# Substitutions in a minibinder against an archaeal ATP synthase subunit

The target is archaeal ATP synthase subunit alpha, possibly just one domain of it: MSAEIFKVAGPVVVATGMDAQMYDVVYVGKEELMGEVIQIEGEKSYIQVYEDTTGVKPGEPVKKHRTTTIRRTRSGPTRLDL

The starting binder has 79 residues: SPEEEEAKDISVEIFLLIKKKYSESGIEENYSGLLKKLIAEARKKNIAILKKVAERLKKTKPKDIIKTMKELIEFLKNQ

Computed backbone of the complex, before any changes:
């Protein structure tokens, strides 16, 4: 199942087809705008986007950042092991 | 490209460091505007510049996170 934008609502983007967990970092749209999963409701993931969403449209891709999923309670540096 | 992928990795690290420091700070002030500005300024910066930002954030005490974000925005604007 391909992850794609279902709806754009200001700074929040709703995606479908993404096997996401809470707080996953994602890239939204053709411009690969940085966002974070803030809510999951069934097959829909609600993504807070931290860049300007002007011009982002339903049907554009969404993809998770290539790092492993980070659990909310993990402390210390990022999962990138930097 | 490998450099673009590394820049994305460091940008995610910057984002996560900011969230961690803010969470630890006890500050209730809304920082989403500052975060958006910082991410926008960091977009398309080279990896050397992004590494400097990440290193500054690692050294930042949680109570100073808002001040540091403002300083980093100005630093990035001058790059």
């Amino acid at each position: 199942m391909s992850a794609e934008i279902f709806k754009v609502a200001g700074p929040v983007v709703v995606a479908t087809g993404m096997d996401a967990q809470m707080y996953d970092v994602v890239y939204v749209g053709k411009e690969e705008l940085m966002g974070e999963v803030i809510q999951i409701e069934g097959e829909k993931s609600y993504i807070q986007v931290y860049e300007d969403t002007t011009g982002v449209k339903p049907g554009e891709p969404v993809k998770k950042h290539r790092t492993t999923t980070i659990r909310r309670t993990r402390s210390g540096p990022t999962r990138l092991d930097l | 490209s490998p450099e673009e992928e590394e820049a994305k990795d460091i940008s995610v690290e910057i984002f996560l460091l900011i969230k961690k420091k803010y969470s630890e700070s006890g500050i209730e002030e809304n920082y989403s505007g500052l975060l958006k500005k910082l991410i926008a300024e960091a977009r398309k910066k080279n990896i050397a510049i992004l590494k400097k930002v990440a290193e500054r954030l690692k050294k930042t005490k949680p109570k100073d996170i808002i001040k540091t974000m403002k300083e980093l925005i100005e630093f990035l604007k001058n790059q």

The target site offers nonpolar and aromatic surface at V25, Y27, M34, Y50 and H65, alongside acidic E31, E32, E36 and E51. The binder meets it with its first two helices.

All structures and binding effects here are computed, not measured. Each mutant is built on and compared with the incumbent, the best design so far.

## E6R, D9N and L35F

Binder E6 has no steady contact, D9 grazes target H65, and L35 rests against target Y50. What happens with two fewer acids and an added ring?

Prediction: The mutant scores level with the incumbent, which stays. In a shifted pose, F35 reaches target M34 as well as Y50, but binder I39 leaves Y50, perhaps cancelling the gain.

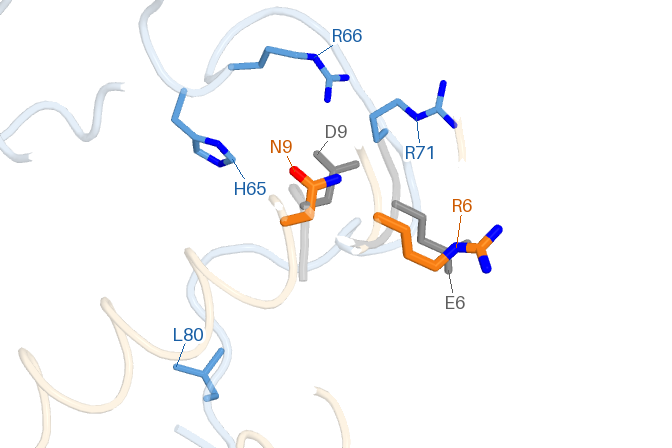
D9N and E6R, with old side chains gray, new ones orange, and target H65, R66, R71 and L80 blue. The close-ups each come from a single predicted structure, whose polar contacts are dashed; the text counts only contacts that most of the models share.

## V12S, E13V and K58Y

On helix 1, V12 sits against target V25 and H65, and E13 brushes target L80. K58, on helix 3, has no steady partner. How does replacing all three fare?

Prediction: It is computed to be strongly unfavorable, leaving no reliable pose. Serine may be too polar for the patch under position 12, though no substitution is isolated.

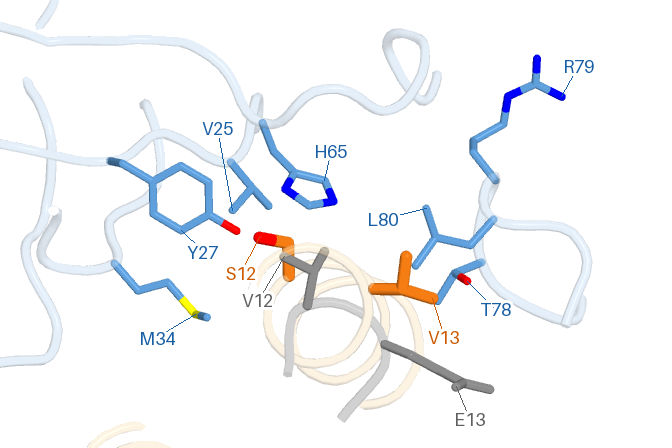
V12S and E13V laid onto the earlier pose, with target residues including V25, H65 and L80.

## E5Q, L16I and K36F

Binder E5 makes no lasting contact, L16 skims target V25 and I70, and K36 lies against target Y50. What do these swaps do?

Prediction: Expected binding is about unchanged, and the incumbent stays. I16 meets target H65 and F36 meets target Y50 and E51. Binder K8 trades its salt bridge from target E32 to E51, suggesting an even exchange.

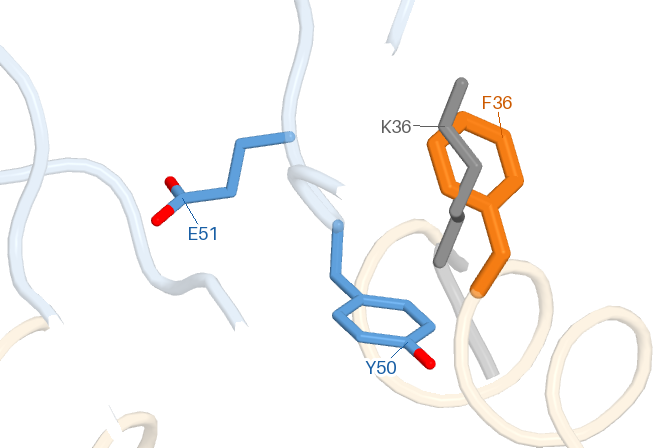
K36F with target Y50 and E51.

## R43Y

On helix 2, R43 hydrogen-bonds to the backbone of target E31 and forms a salt bridge with target E51. Can tyrosine stand in?

Prediction: R43Y is expected to hurt badly. No dependable pose remains, probably because neutral tyrosine cannot supply the charge and multiple hydrogen-bond donors that suit this acidic corner.

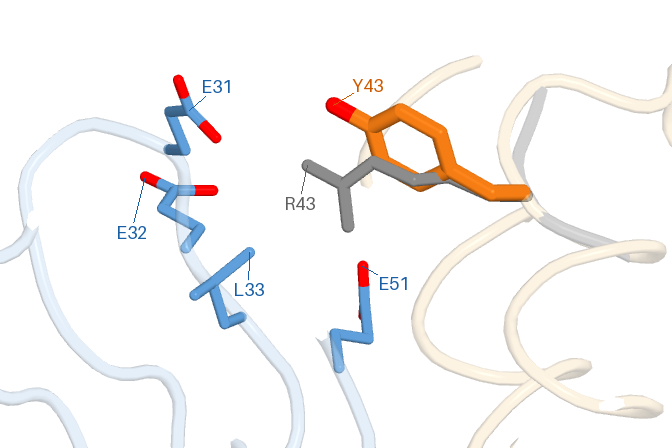
R43Y with target E31, E32, L33 and E51.

## A42L

A42, on helix 2, has no steady target contact. Does a larger side chain matter here?

Prediction: The mutant scores above the incumbent and replaces it. L42 makes no steady contact either, but binder I39 now reaches target M34. Leucine may help settle the helix.

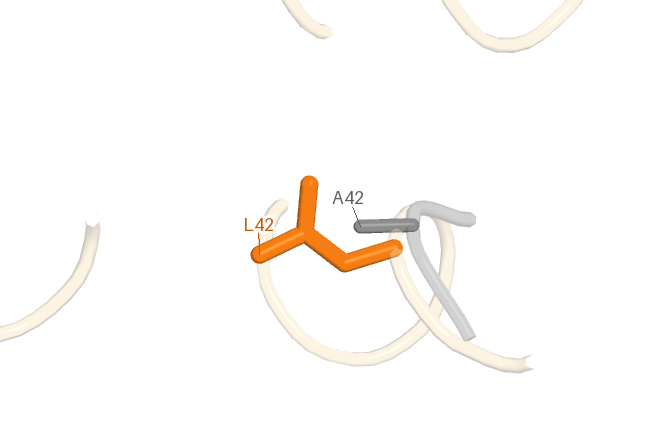
A42L, with no target residue close enough to draw.

## K8M, F15M and R43Q

Binder K8 touches target Y27 and pairs with E32. F15 covers target V25, M34, E36 and Y50, while R43 holds target E31 and E51. How do flexible, neutral replacements compare?

Prediction: They are predicted to diminish binding sharply, and no trustworthy pose emerges. Losing two salt bridges and a central ring together is the likely cause.

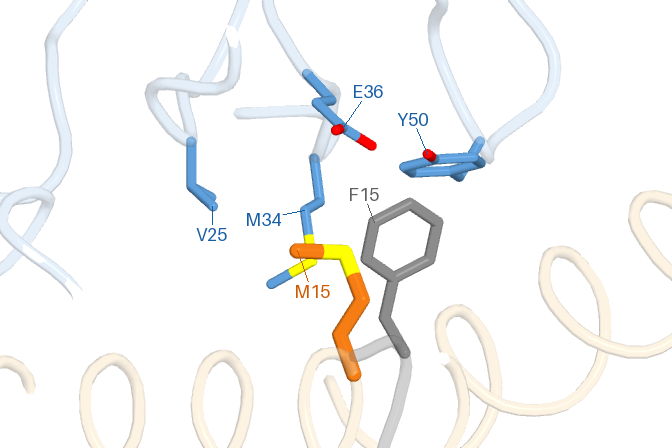
F15M with target V25, M34, E36 and Y50.

## Y31L, G33I and L50I

Binder Y31 is in a loop, G33 in helix 2 and L50 in helix 3. None steadily touches the target, so does changing them register?

Prediction: The trio is computed to be favorable and is carried forward. The new residues stay off the target, but the pose shifts, and target Y27 meets binder V12 in place of K8. Replacing a flexible glycine might steady helix 2.

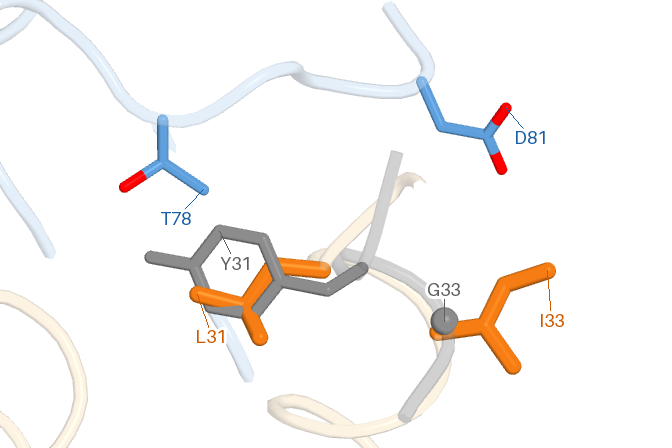
Y31L and G33I in the new pose, with target T78 and D81.

## V12Q, I33S and K36V

Binder V12 touches target V25, Y27 and H65, I33 has no steady partner, and K36 leans on target Y50. What comes of two polar residues and a valine?

Prediction: This is a much poorer predicted binder. Q12 keeps target Y27 and gains M34 but loses V25 and H65, while V36 retains target Y50. Polarity at position 12 is again a suspect, as is weaker helix formation by serine and valine.

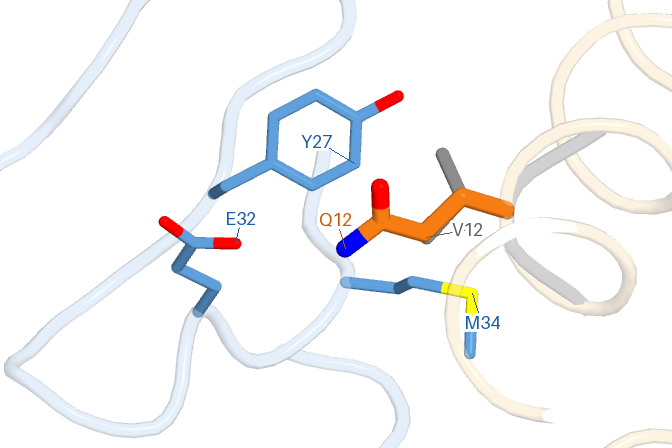
V12Q in the new pose, with target Y27, E32 and M34.

## K19R

K19, on helix 1, forms a salt bridge with target E36. Is arginine interchangeable with it?

Prediction: K19R scores below the incumbent. R19 keeps the bridge and adds a hydrogen bond to the backbone of target Y23, so the contacts do not explain the drop.

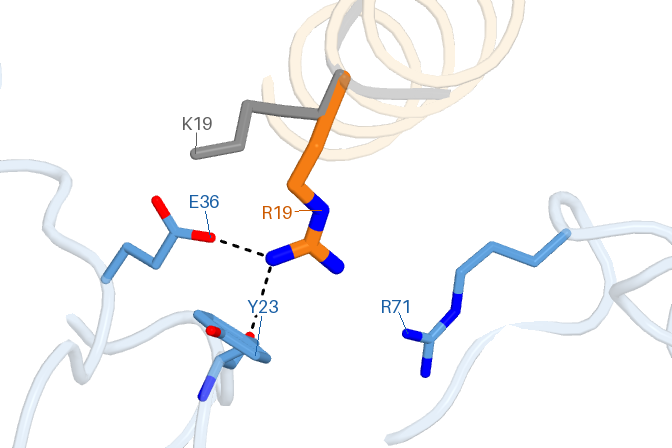
K19R in the new pose, with target Y23, E36 and R71.

## D9E, E28D and R43K

Binder D9 touches target H65 and pairs with R66, while loop residue E28 has no steady contact. R43 engages target E51 and the backbone of E31 and E32. What if all three change but keep their charges?

Prediction: The set is expected to hurt. E9 hydrogen-bonds to target H65 but loses R66. K43 keeps the salt bridge without the backbone bonds, suggesting that arginine offers more than charge.

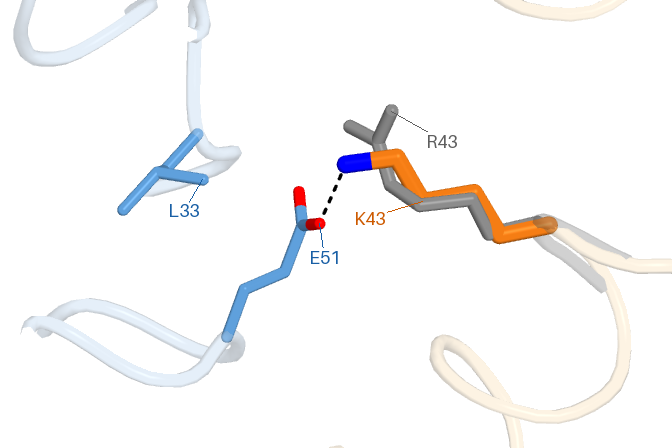
R43K in the new pose, with target L33 and E51.

## N30S, L31D and L35P

In the binder's loop, N30 grazes target D81 and L31 has no steady partner. L35, on helix 2, contacts target Y50. How does this stretch respond?

Prediction: The mutant scores far below the incumbent. None of the new residues holds the target, and proline probably disrupts helix 2.

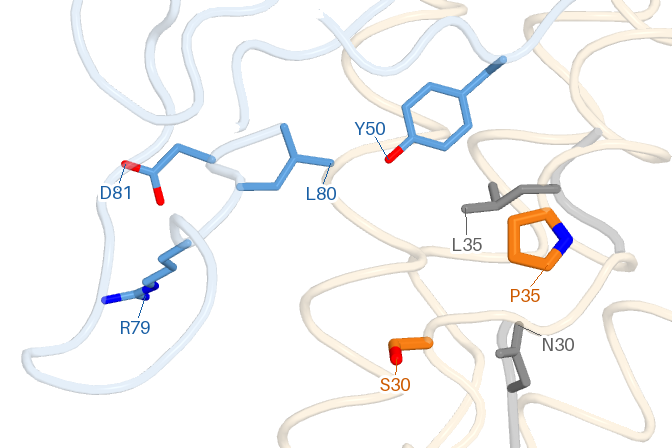
L35P and N30S with target Y50, R79, L80 and D81.

## V12A, L34E and K51R

Binder V12 lies against target V25, Y27 and H65, while binder L34 and K51 lack steady contacts. What follows when position 12 shrinks and the other two change?

Prediction: The combination is predicted to boost binding and becomes the incumbent. A12 touches only target H65, which binder E13 now contacts and hydrogen-bonds to. Binder K8 settles against target E32, although L35 leaves target Y50 and D9 loses its salt bridge. Alanine may let helix 1 reseat, but its contribution is not isolated.

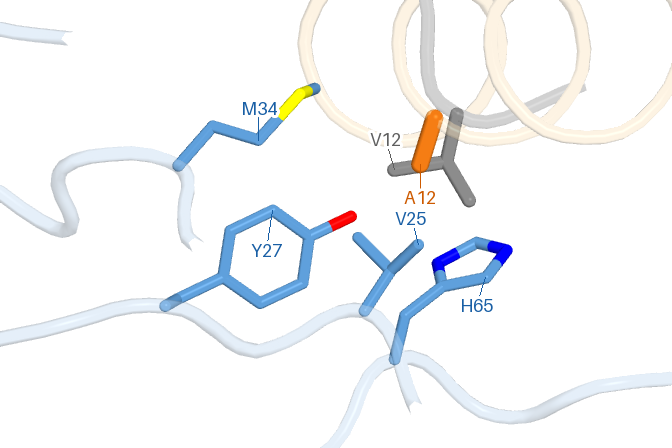
V12A in the new pose, with target V25, Y27, M34 and H65.

## S11A

S11, on helix 1, only brushes target M34. Does its hydroxyl matter?

Prediction: Removing it is computed to be highly unfavorable. A11 still brushes M34, so local contacts explain little. The pose shifts, however, and binder K8 and E13 lose their newly gained contacts, which may account for the cost.

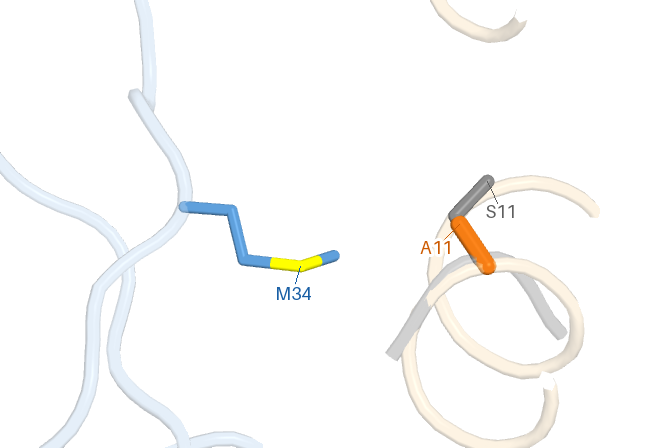
S11A in the new pose, with target M34.

## A40V

A40, on helix 2, touches target M34, Y50 and E51. What do two more methyl groups do?

Prediction: A40V is a far poorer predicted binder. V40 loses target Y50, and the shifted pose separates binder E13 from target H65. The spot seems too tight for a branched side chain.

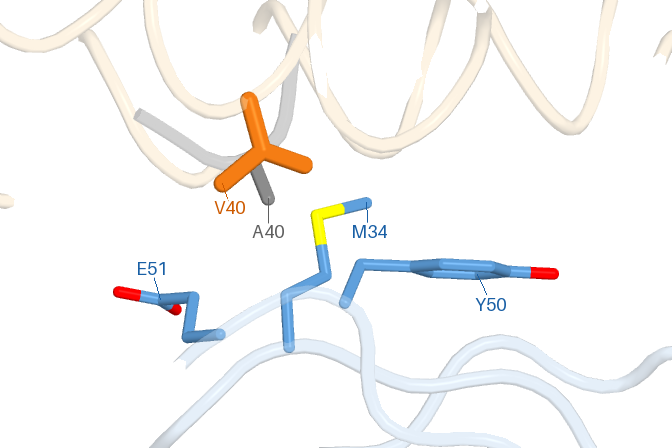
A40V with target M34, Y50 and E51.

## S11L, L17W and A40R

Binder S11 skims target M34, L17 has no steady contact, and A40 meets target M34, Y50 and E51. What if all three grow?

Prediction: The mutant is expected to hurt binding greatly. It adopts a different pose, with W17 on target I70 and R40 off the target, consistent with limited room at position 40.

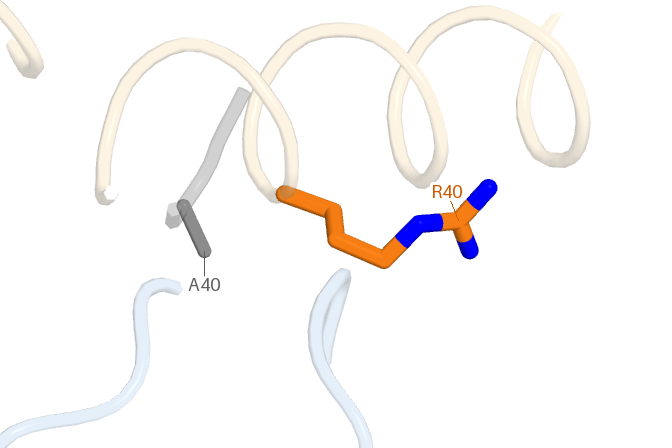
A40R in the new pose, with no target residue close enough to draw.

## D9L, E13L and K36W

Binder D9 grazes target Y27 and H65, and E13 hydrogen-bonds to that histidine. K36 pairs with target E36 and hydrogen-bonds to target Y50. Can hydrophobic residues take over?

Prediction: The mutant scores far below the incumbent, with no credible pose. The lost polar interactions are a plausible reason.

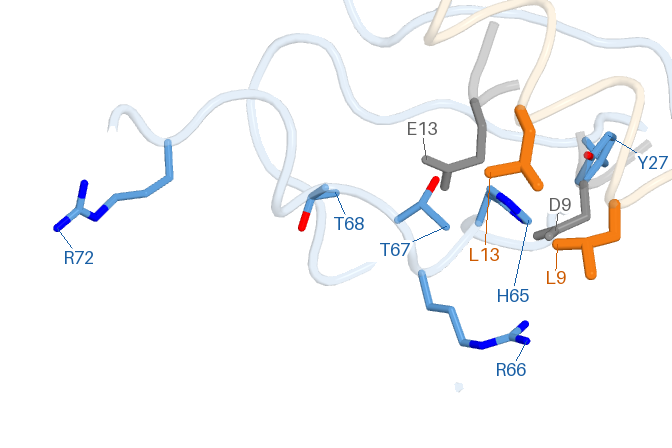
E13L and D9L with target residues including Y27, H65 and R66.

## The final design

The best design carries V12A, Y31L, G33I, L34E, A42L, L50I and K51R, and is a far better predicted binder than the start: SPEEEEAKDISAEIFLLIKKKYSESGIEENLSIELKKLIAELRKKNIAIIRKVAERLKKTKPKDIIKTMKELIEFLKNQ

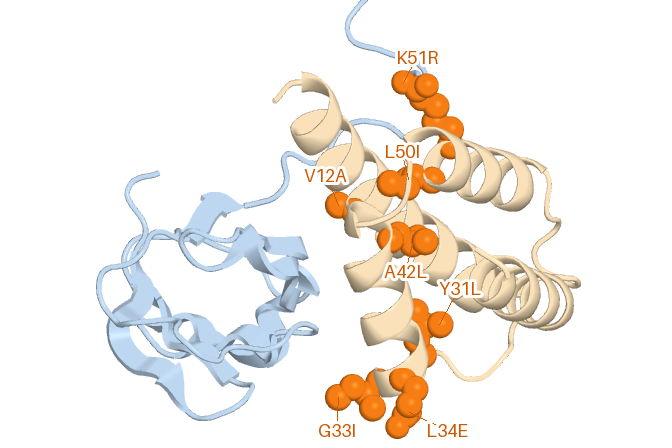
The final complex, with the target pale blue, the binder pale orange and side chains changed from the start as orange spheres.

## What this target wants

The predictions favor a nonpolar center flanked by positive charges. Binder F15 spans target V25, M34, E36 and Y50, while binder K8, K19 and R43 pair with target E32, E36 and E51, respectively. Lysine is preferred to arginine at 19. At 43, arginine is favored, probably because it also bonds to the target backbone.

Alanine suits binder positions 12 and 40, and serine suits 11. Binder E13 and K36 supply hydrogen bonds to target H65 and Y50, though an earlier mutant tolerates phenylalanine at 36. Positions without direct contacts also deserve attention, as A42L shows.

The predictions argue against bulk at 40 and against replacing S11 or R43. Polar residues at 12 and proline in helix 2 also look risky, although that evidence comes only from combined substitutions.